Point mutations in a minibinder against archaeal ribosomal protein uL6

The target, archaeal large ribosomal subunit protein uL6: MDTSTKSVSASVAIPEGVRMTVSGSLVRVEGAKGRVEKDFSHTPAVFRLGDGGLVIEVPGRSRRSKALLGTIKSHIEGMIVGVTKGYTYRLKIISSHFPITVKVEGRRVSIENFIGERYKRYAEIVGETTVKVKEEDVIVSGPDKEAVGQTAANIENACKISRKDPRKFLDGIYIYQKEVGLA

The starting 63-residue minibinder: GGERERELRELREAAMERVRILFRELGPASEVREVVDGLAERLDPAQQRVLEGVFEEVKREVQ

Structure prediction before any mutation:
Amino acid sequence: MDTSTKSVSASVAIPEGVRMTVSGSLVRVEGAKGRVEKDFSHTPAVFRLGDGGLVIEVPGRSRRSKALLGTIKSHIEGMIVGVTKGYTYRLKIISSHFPITVKVEGRRVSIENFIGERYKRYAEIVGETTVKVKEEDVIVSGPDKEAVGQTAANIENACKISRKDPRKFLDGIYIYQKEVGLA
Amino acid sequence: GGERERELRELREAAMERVRILFRELGPASEVREVVDGLAERLDPAQQRVLEGVFEEVKREVQ
């Protein structure tokens, strides 16, 4: 049993070309590919910039505290990768009888003629995420992994259908590749 | 019963056609695997077994 209010901590190195700032629980990262920020105020974590990089401290020494520390560290390391290299998710348009038309309309993606439907389906583009459509590919990229991932998921989820028609339920737009780098 | 068996047969037929298209369009089995895994998330265990069998069968056909 931990008889004190001790903590666990970890550090994240800040590579050359990356600027990081901390304001309370708001961590902001800047690099060649863009800027990403995350507010960790929903967690008990404390952040401090020092000479060796960012120090993350989580109260307690439980398995839960250690798991949270690892999650936050991994998240911030992912932010650094995002602003230095970027992220790309690639999706494939799959249909048999009803050719699907995918278009980018401002901050949303429209999906037409999905399984013959007259109405359009829509997926919101999240954050500084770019969506490009090339033939049967939908390419989602940007510096913010969460935004890229959520945008790709929104597109995939827009094509959910009832399981009552097995010939149609495999139609959709599916993630087939996740990579580091901008497309 | 019989309706369930028919549904699984129809799933197999649809999956065979579409997985063949996936291998043709994507090529690498790893990319096809990723799509198949995404499809499987919305399927029950019997349906998942059908889809997995289809994936392996088509993989053998093309590779």

The site on the target included two strand segments, Lys92 to Ile94 and Tyr174 to Gln177. Around them lay loops carrying Ser96, Glu136, Pro166, Leu170 and Asp171, and a helix carrying Glu156. All structures and outcomes here came from model predictions, and none from experiment. The starting binder could not be placed reliably on the target. Each mutant was built on the best design so far, called the baseline, and compared with it.

Glu7Met with Glu31Trp made no real difference in the prediction. These mutations replaced an acid in each of the binder's first two helices with a hydrophobic residue, but its placement stayed uncertain, leaving no contacts to interpret. Neither was kept.

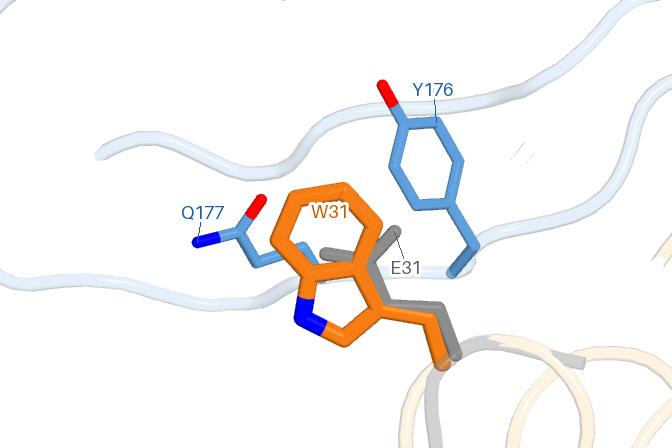
Glu31Trp with target Tyr176 and Gln177, showing the old side chain in gray, the new one in orange and target residues in blue. Here and below, any dashes link polar atoms that lie close in one sampled model; the text counts only contacts that most of the models share.

Glu25Lys with Glu31Gln came out ahead and became the baseline. The binder now had a defined position. Lys25, on helix 1, formed a salt bridge with target Glu136, while Gln31, on helix 2, lay against target Tyr176 and hydrogen-bonded to target Gln177. The original Glu25 would plausibly have repelled Glu136, but this mutant could not divide the credit between its mutations.

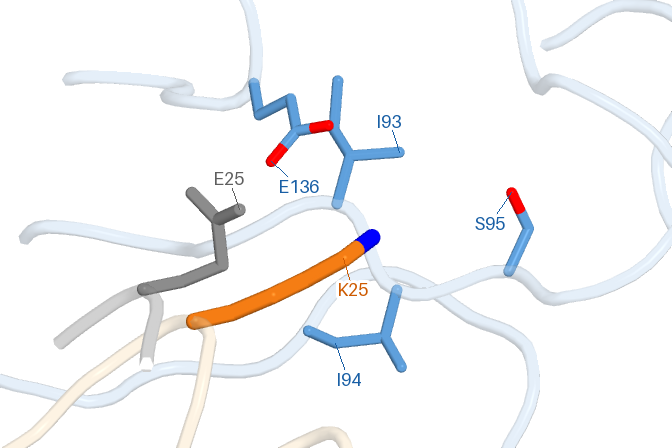
Glu25Lys with target Ile93, Ile94, Ser95 and Glu136.

Leu39Met was expected to help, and was carried forward. Both side chains reached from helix 2 to target Leu170 and Tyr174. Unbranched, flexible methionine may have fitted that hydrophobic surface more comfortably. The changes elsewhere did not explain the gain: binder Leu11 left target Phe169, and binder Glu41 approached another acid, target Glu156.

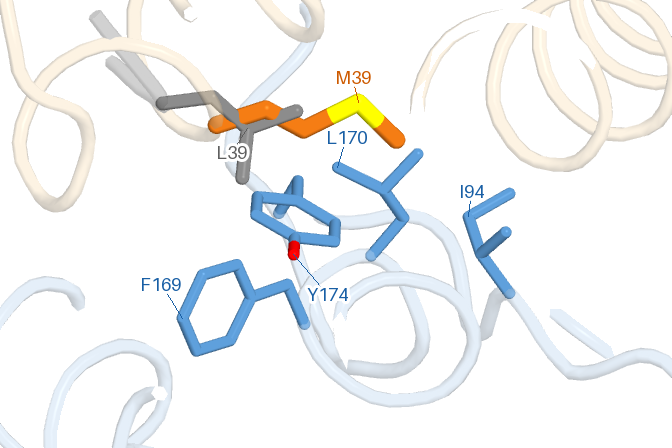
Leu39Met among target Ile94, Phe169, Leu170 and Tyr174.

Met39Phe came out far behind, so methionine stayed. The ring still met target Leu170 and Tyr174, but on the other helix binder Glu17 lost its hydrogen bond to target Ser96. Since leucine, methionine and phenylalanine all had the same partners, shape probably separated them, with the rigid ring perhaps disturbing how the helices sat.

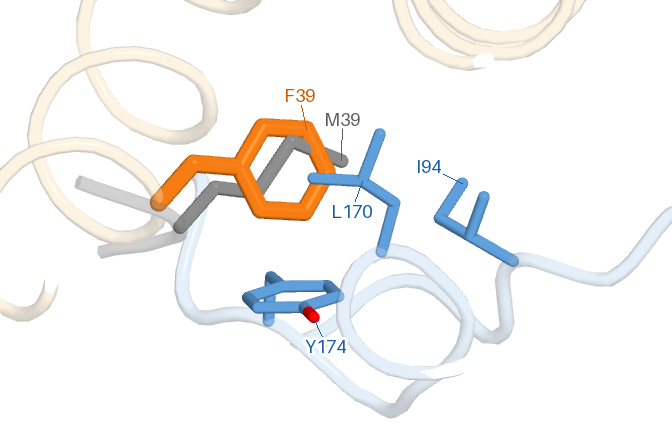
Met39Phe beside target Ile94, Leu170 and Tyr174.

Arg42Lys left the prediction about level and was not adopted. Arginine had hydrogen-bonded to the target backbone at Cys159 and Phe169 and rested against target Lys160, whereas lysine only grazed Phe169. Those bonds apparently contributed less than their appearance suggested, at least while the positive charge remained.

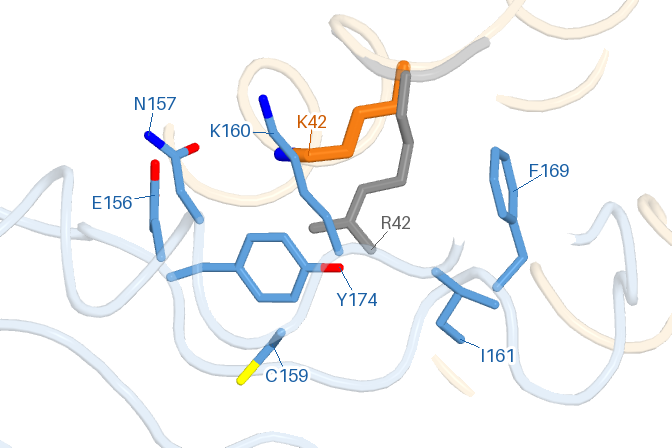
Arg42Lys with nearby target residues, including Cys159, Lys160, Phe169 and Tyr174.

Arg18Lys with Val35Lys was expected to hurt badly, and both were dropped. Lys18 kept arginine's contact with target Leu170 and its salt bridge to target Asp171, but hydrogen-bonded to the target's Ser96 in place of its Arg167 backbone. Val35 had sat against target Tyr174 and Tyr176; Lys35 gave up Tyr176 and reached the target's Glu156 and Ile175 backbone. The binder shifted, losing the hydrogen bonds of its Glu17 and Gln31. Putting a charge on the aromatic patch was a plausible cause, though neither mutation was tested alone.

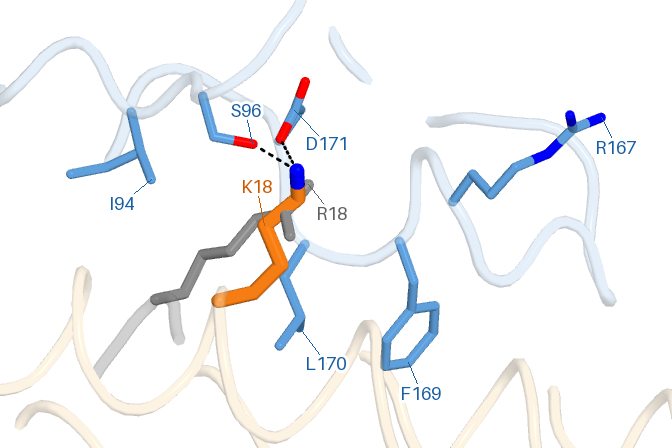
Arg18Lys with surrounding target residues, including Ser96, Arg167, Leu170 and Asp171.

Glu34Phe came out even with the baseline, which stood. Glutamate had lain against target Ile175 and Tyr176 and formed a salt bridge with target Lys178. Phenylalanine touched all three without the charge pairing, so nonpolar contact may have compensated, or the bridge may have been worth little.

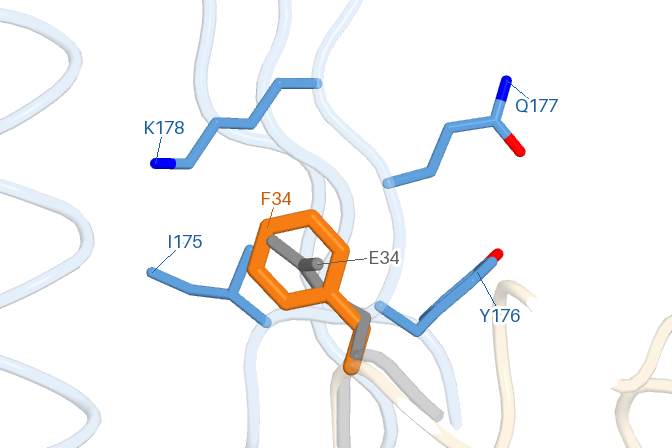
Glu34Phe alongside target Ile175, Tyr176, Gln177 and Lys178.

Leu26Ala fell behind in the prediction and was discarded. From helix 1, leucine had spanned target Lys92 and Tyr176, while alanine scarcely reached Lys92 and missed the tyrosine. A lysine's long hydrocarbon stem and a tyrosine ring both suit a nonpolar partner, and losing that packing was the likely cost.

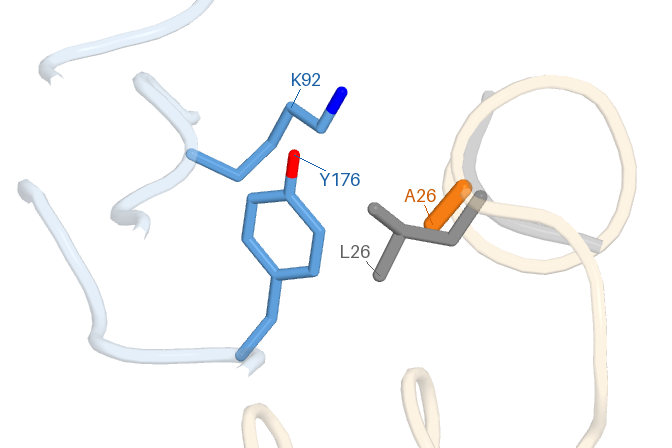
Leu26Ala facing target Lys92 and Tyr176.

Glu10Tyr was expected neither to help nor to hurt, and was not kept. Glutamate had only brushed target Pro166, and tyrosine settled against target Arg167. Extra contact with this loop seemed to count for little.

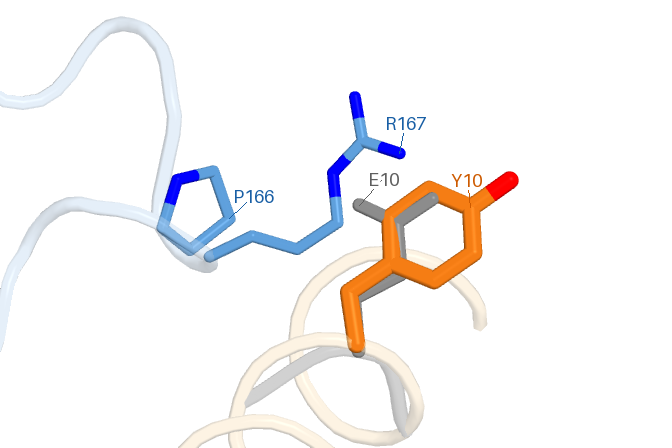
Glu10Tyr near target Pro166 and Arg167.

Leu26Glu with Asp44Leu came out far behind, leaving the baseline unchanged. Glu26 still met target Lys92 and Tyr176 and even formed a salt bridge with the lysine, but it also sat near the negative charge of target Asp137, and binder Lys25 lost its packing against target Glu136. In a binder loop, Asp44 had made no lasting target contact, and Leu44 just grazed target Arg163. Charge repulsion at position 26 may have outweighed the new bridge, although a cost from Asp44Leu could not be excluded.

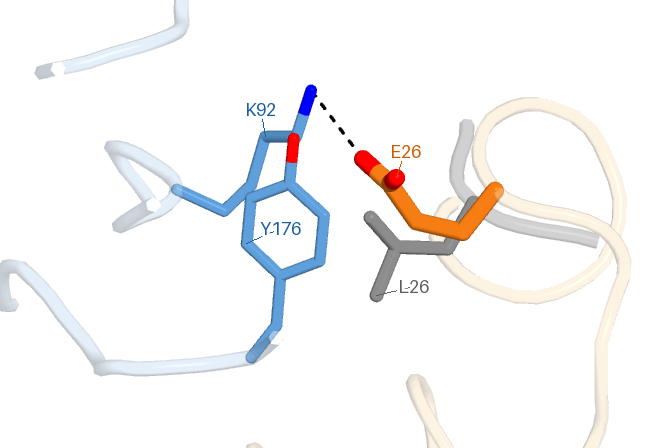
Leu26Glu next to target Lys92 and Tyr176.

With Glu17Ser, the prediction hardly moved, and glutamate stayed. The shorter serine lost the hydrogen bond to target Ser96, but binder Arg18 picked up a bond to the same residue, which may have covered the loss.

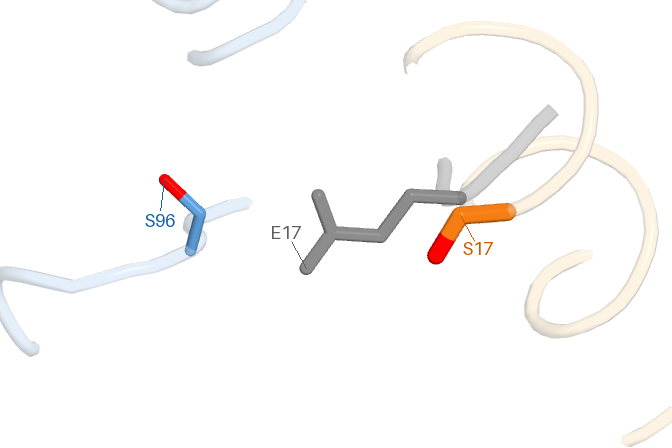
Glu17Ser opposite target Ser96.

Glu10Phe roughly tied with the baseline and was set aside. The ring made only glancing contact with target Pro166 and Arg167, little more than glutamate had managed. Together with the tyrosine mutant, this suggested that binder position 10 was peripheral.

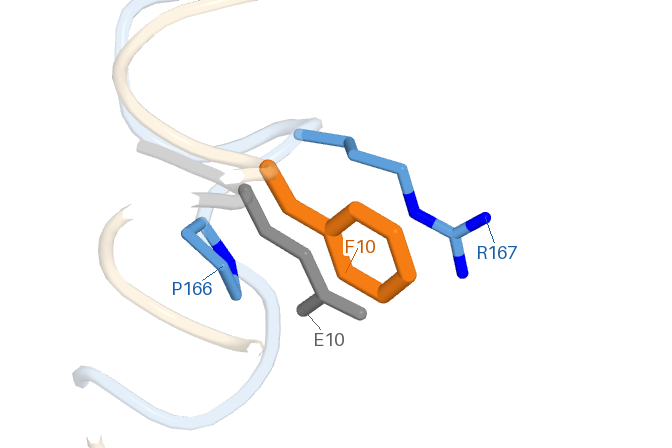
Glu10Phe beside target Pro166 and Arg167.

Leu26Gly with Gln31Glu was expected to hurt, and neither was retained. Glycine lost leucine's contacts with target Lys92 and Tyr176. Glu31 stayed against Tyr176 but no longer hydrogen-bonded to target Gln177. Binder Val35 also left Tyr176, and both it and Met39 gained contact with target Ile94. Because trimming Leu26 had already hurt on its own, and glycine tends to destabilize helices, the share owed to Gln31Glu was unclear.

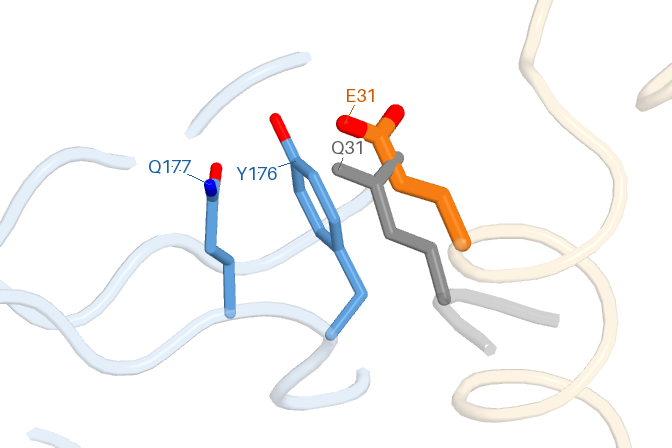
Gln31Glu with target Tyr176 and Gln177.

Glu17Ser with Gln31Val came out behind, so the baseline held. Ser17 again lacked the bond to target Ser96, and Val31 touched target Tyr176 but had no polar group to offer target Gln177. Glu17Ser alone had been neutral, which pointed to the loss of glutamine's amide. However, binder Arg18 did not take over the Ser96 bond this time, so the two losses may have added up.

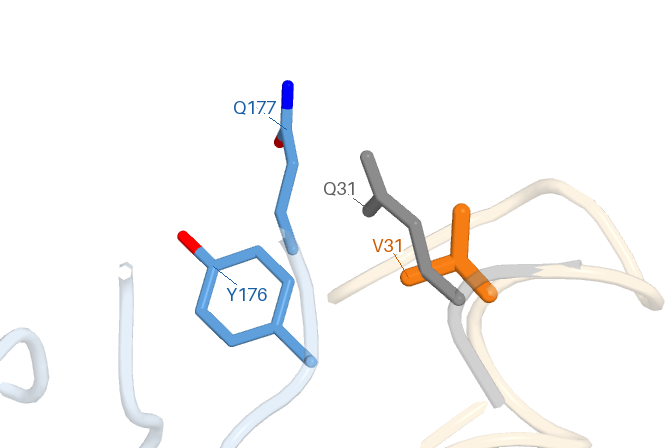
Gln31Val beside target Tyr176 and Gln177.

Gly38Tyr put the design behind in the prediction and was not carried forward. Glycine, on helix 2, had barely met target Tyr174. Tyrosine lay against the target's Glu156 and Tyr174 and hydrogen-bonded to its Asn157. Helix 1 gained contacts too, though binder Glu34 came off target Tyr176. The contacts did not readily explain the setback; possibly helix 2 needed a small residue here to sit close.

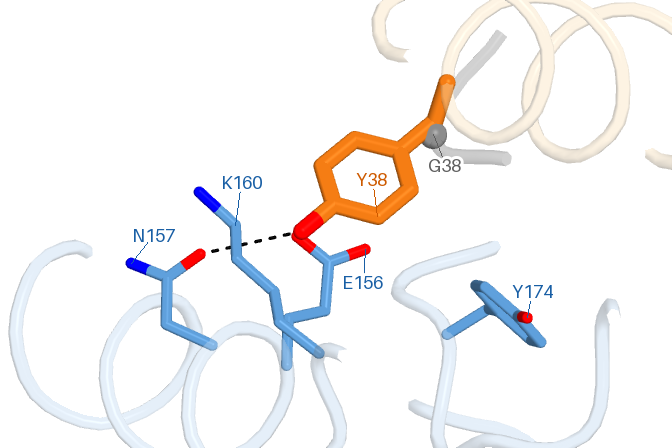
Gly38Tyr among target Glu156, Asn157, Lys160 and Tyr174.

Leu22Ala came out far ahead in the prediction and became the baseline. Leucine had pressed against target Ile94, which alanine only brushed. Yet along helix 1, binder Glu17 and Ile21 now packed against target Ser96, and binder Lys25 against target Lys92, while on helix 2 Val35 lost target Tyr176. The leucine had probably acted as a wedge, and shortening it let its neighbors settle onto the target.

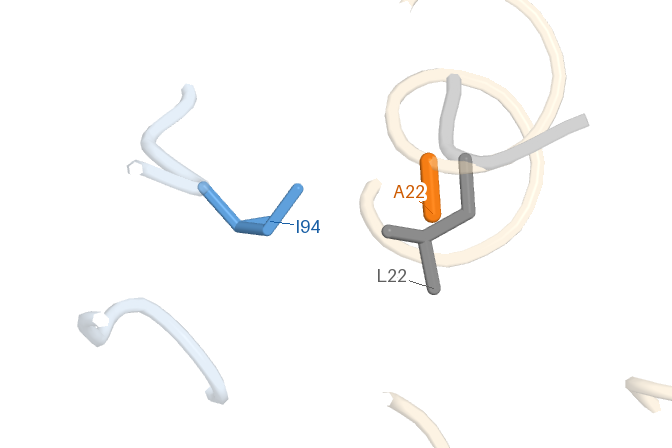
Leu22Ala facing target Ile94.

The best design overall combined Leu22Ala, Glu25Lys, Glu31Gln and Leu39Met. It came out far ahead of the start, with a confidently predicted interface.

Its sequence: GGERERELRELREAAMERVRIAFRKLGPASQVREVVDGMAERLDPAQQRVLEGVFEEVKREVQ

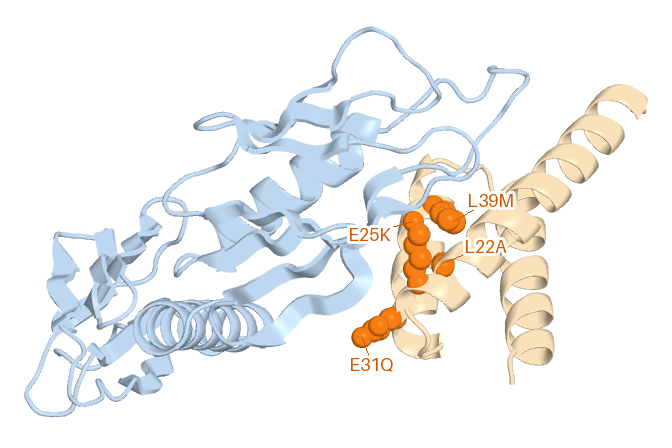
The whole final complex, with the target in pale blue, the binder in pale orange and side chains that differ from the start as orange spheres.

For this target, the predictions favored two binder helices presenting moderately sized nonpolar side chains: Leu26 against target Lys92 and Tyr176, Val35 against target Tyr174, and flexible Met39 against target Leu170 and Tyr174. Small residues were preferred at binder positions 22, facing target Ile94, and 38. Around these, the favored design paired Lys25 with target Glu136, Gln31 with target Gln177, and Arg18 with target Asp171, although none of those three binder residues was varied alone. Binder positions 10, 17, 34 and 42 tolerated the single mutations tried, without gain.

The predictions disfavored bulk at binder positions 22 and 38, a phenyl ring at 39 and shortening Leu26. Less certainly, since the evidence came from double mutants, they also argued against an acid at 26, a lysine at 35 and giving up the amide at 31.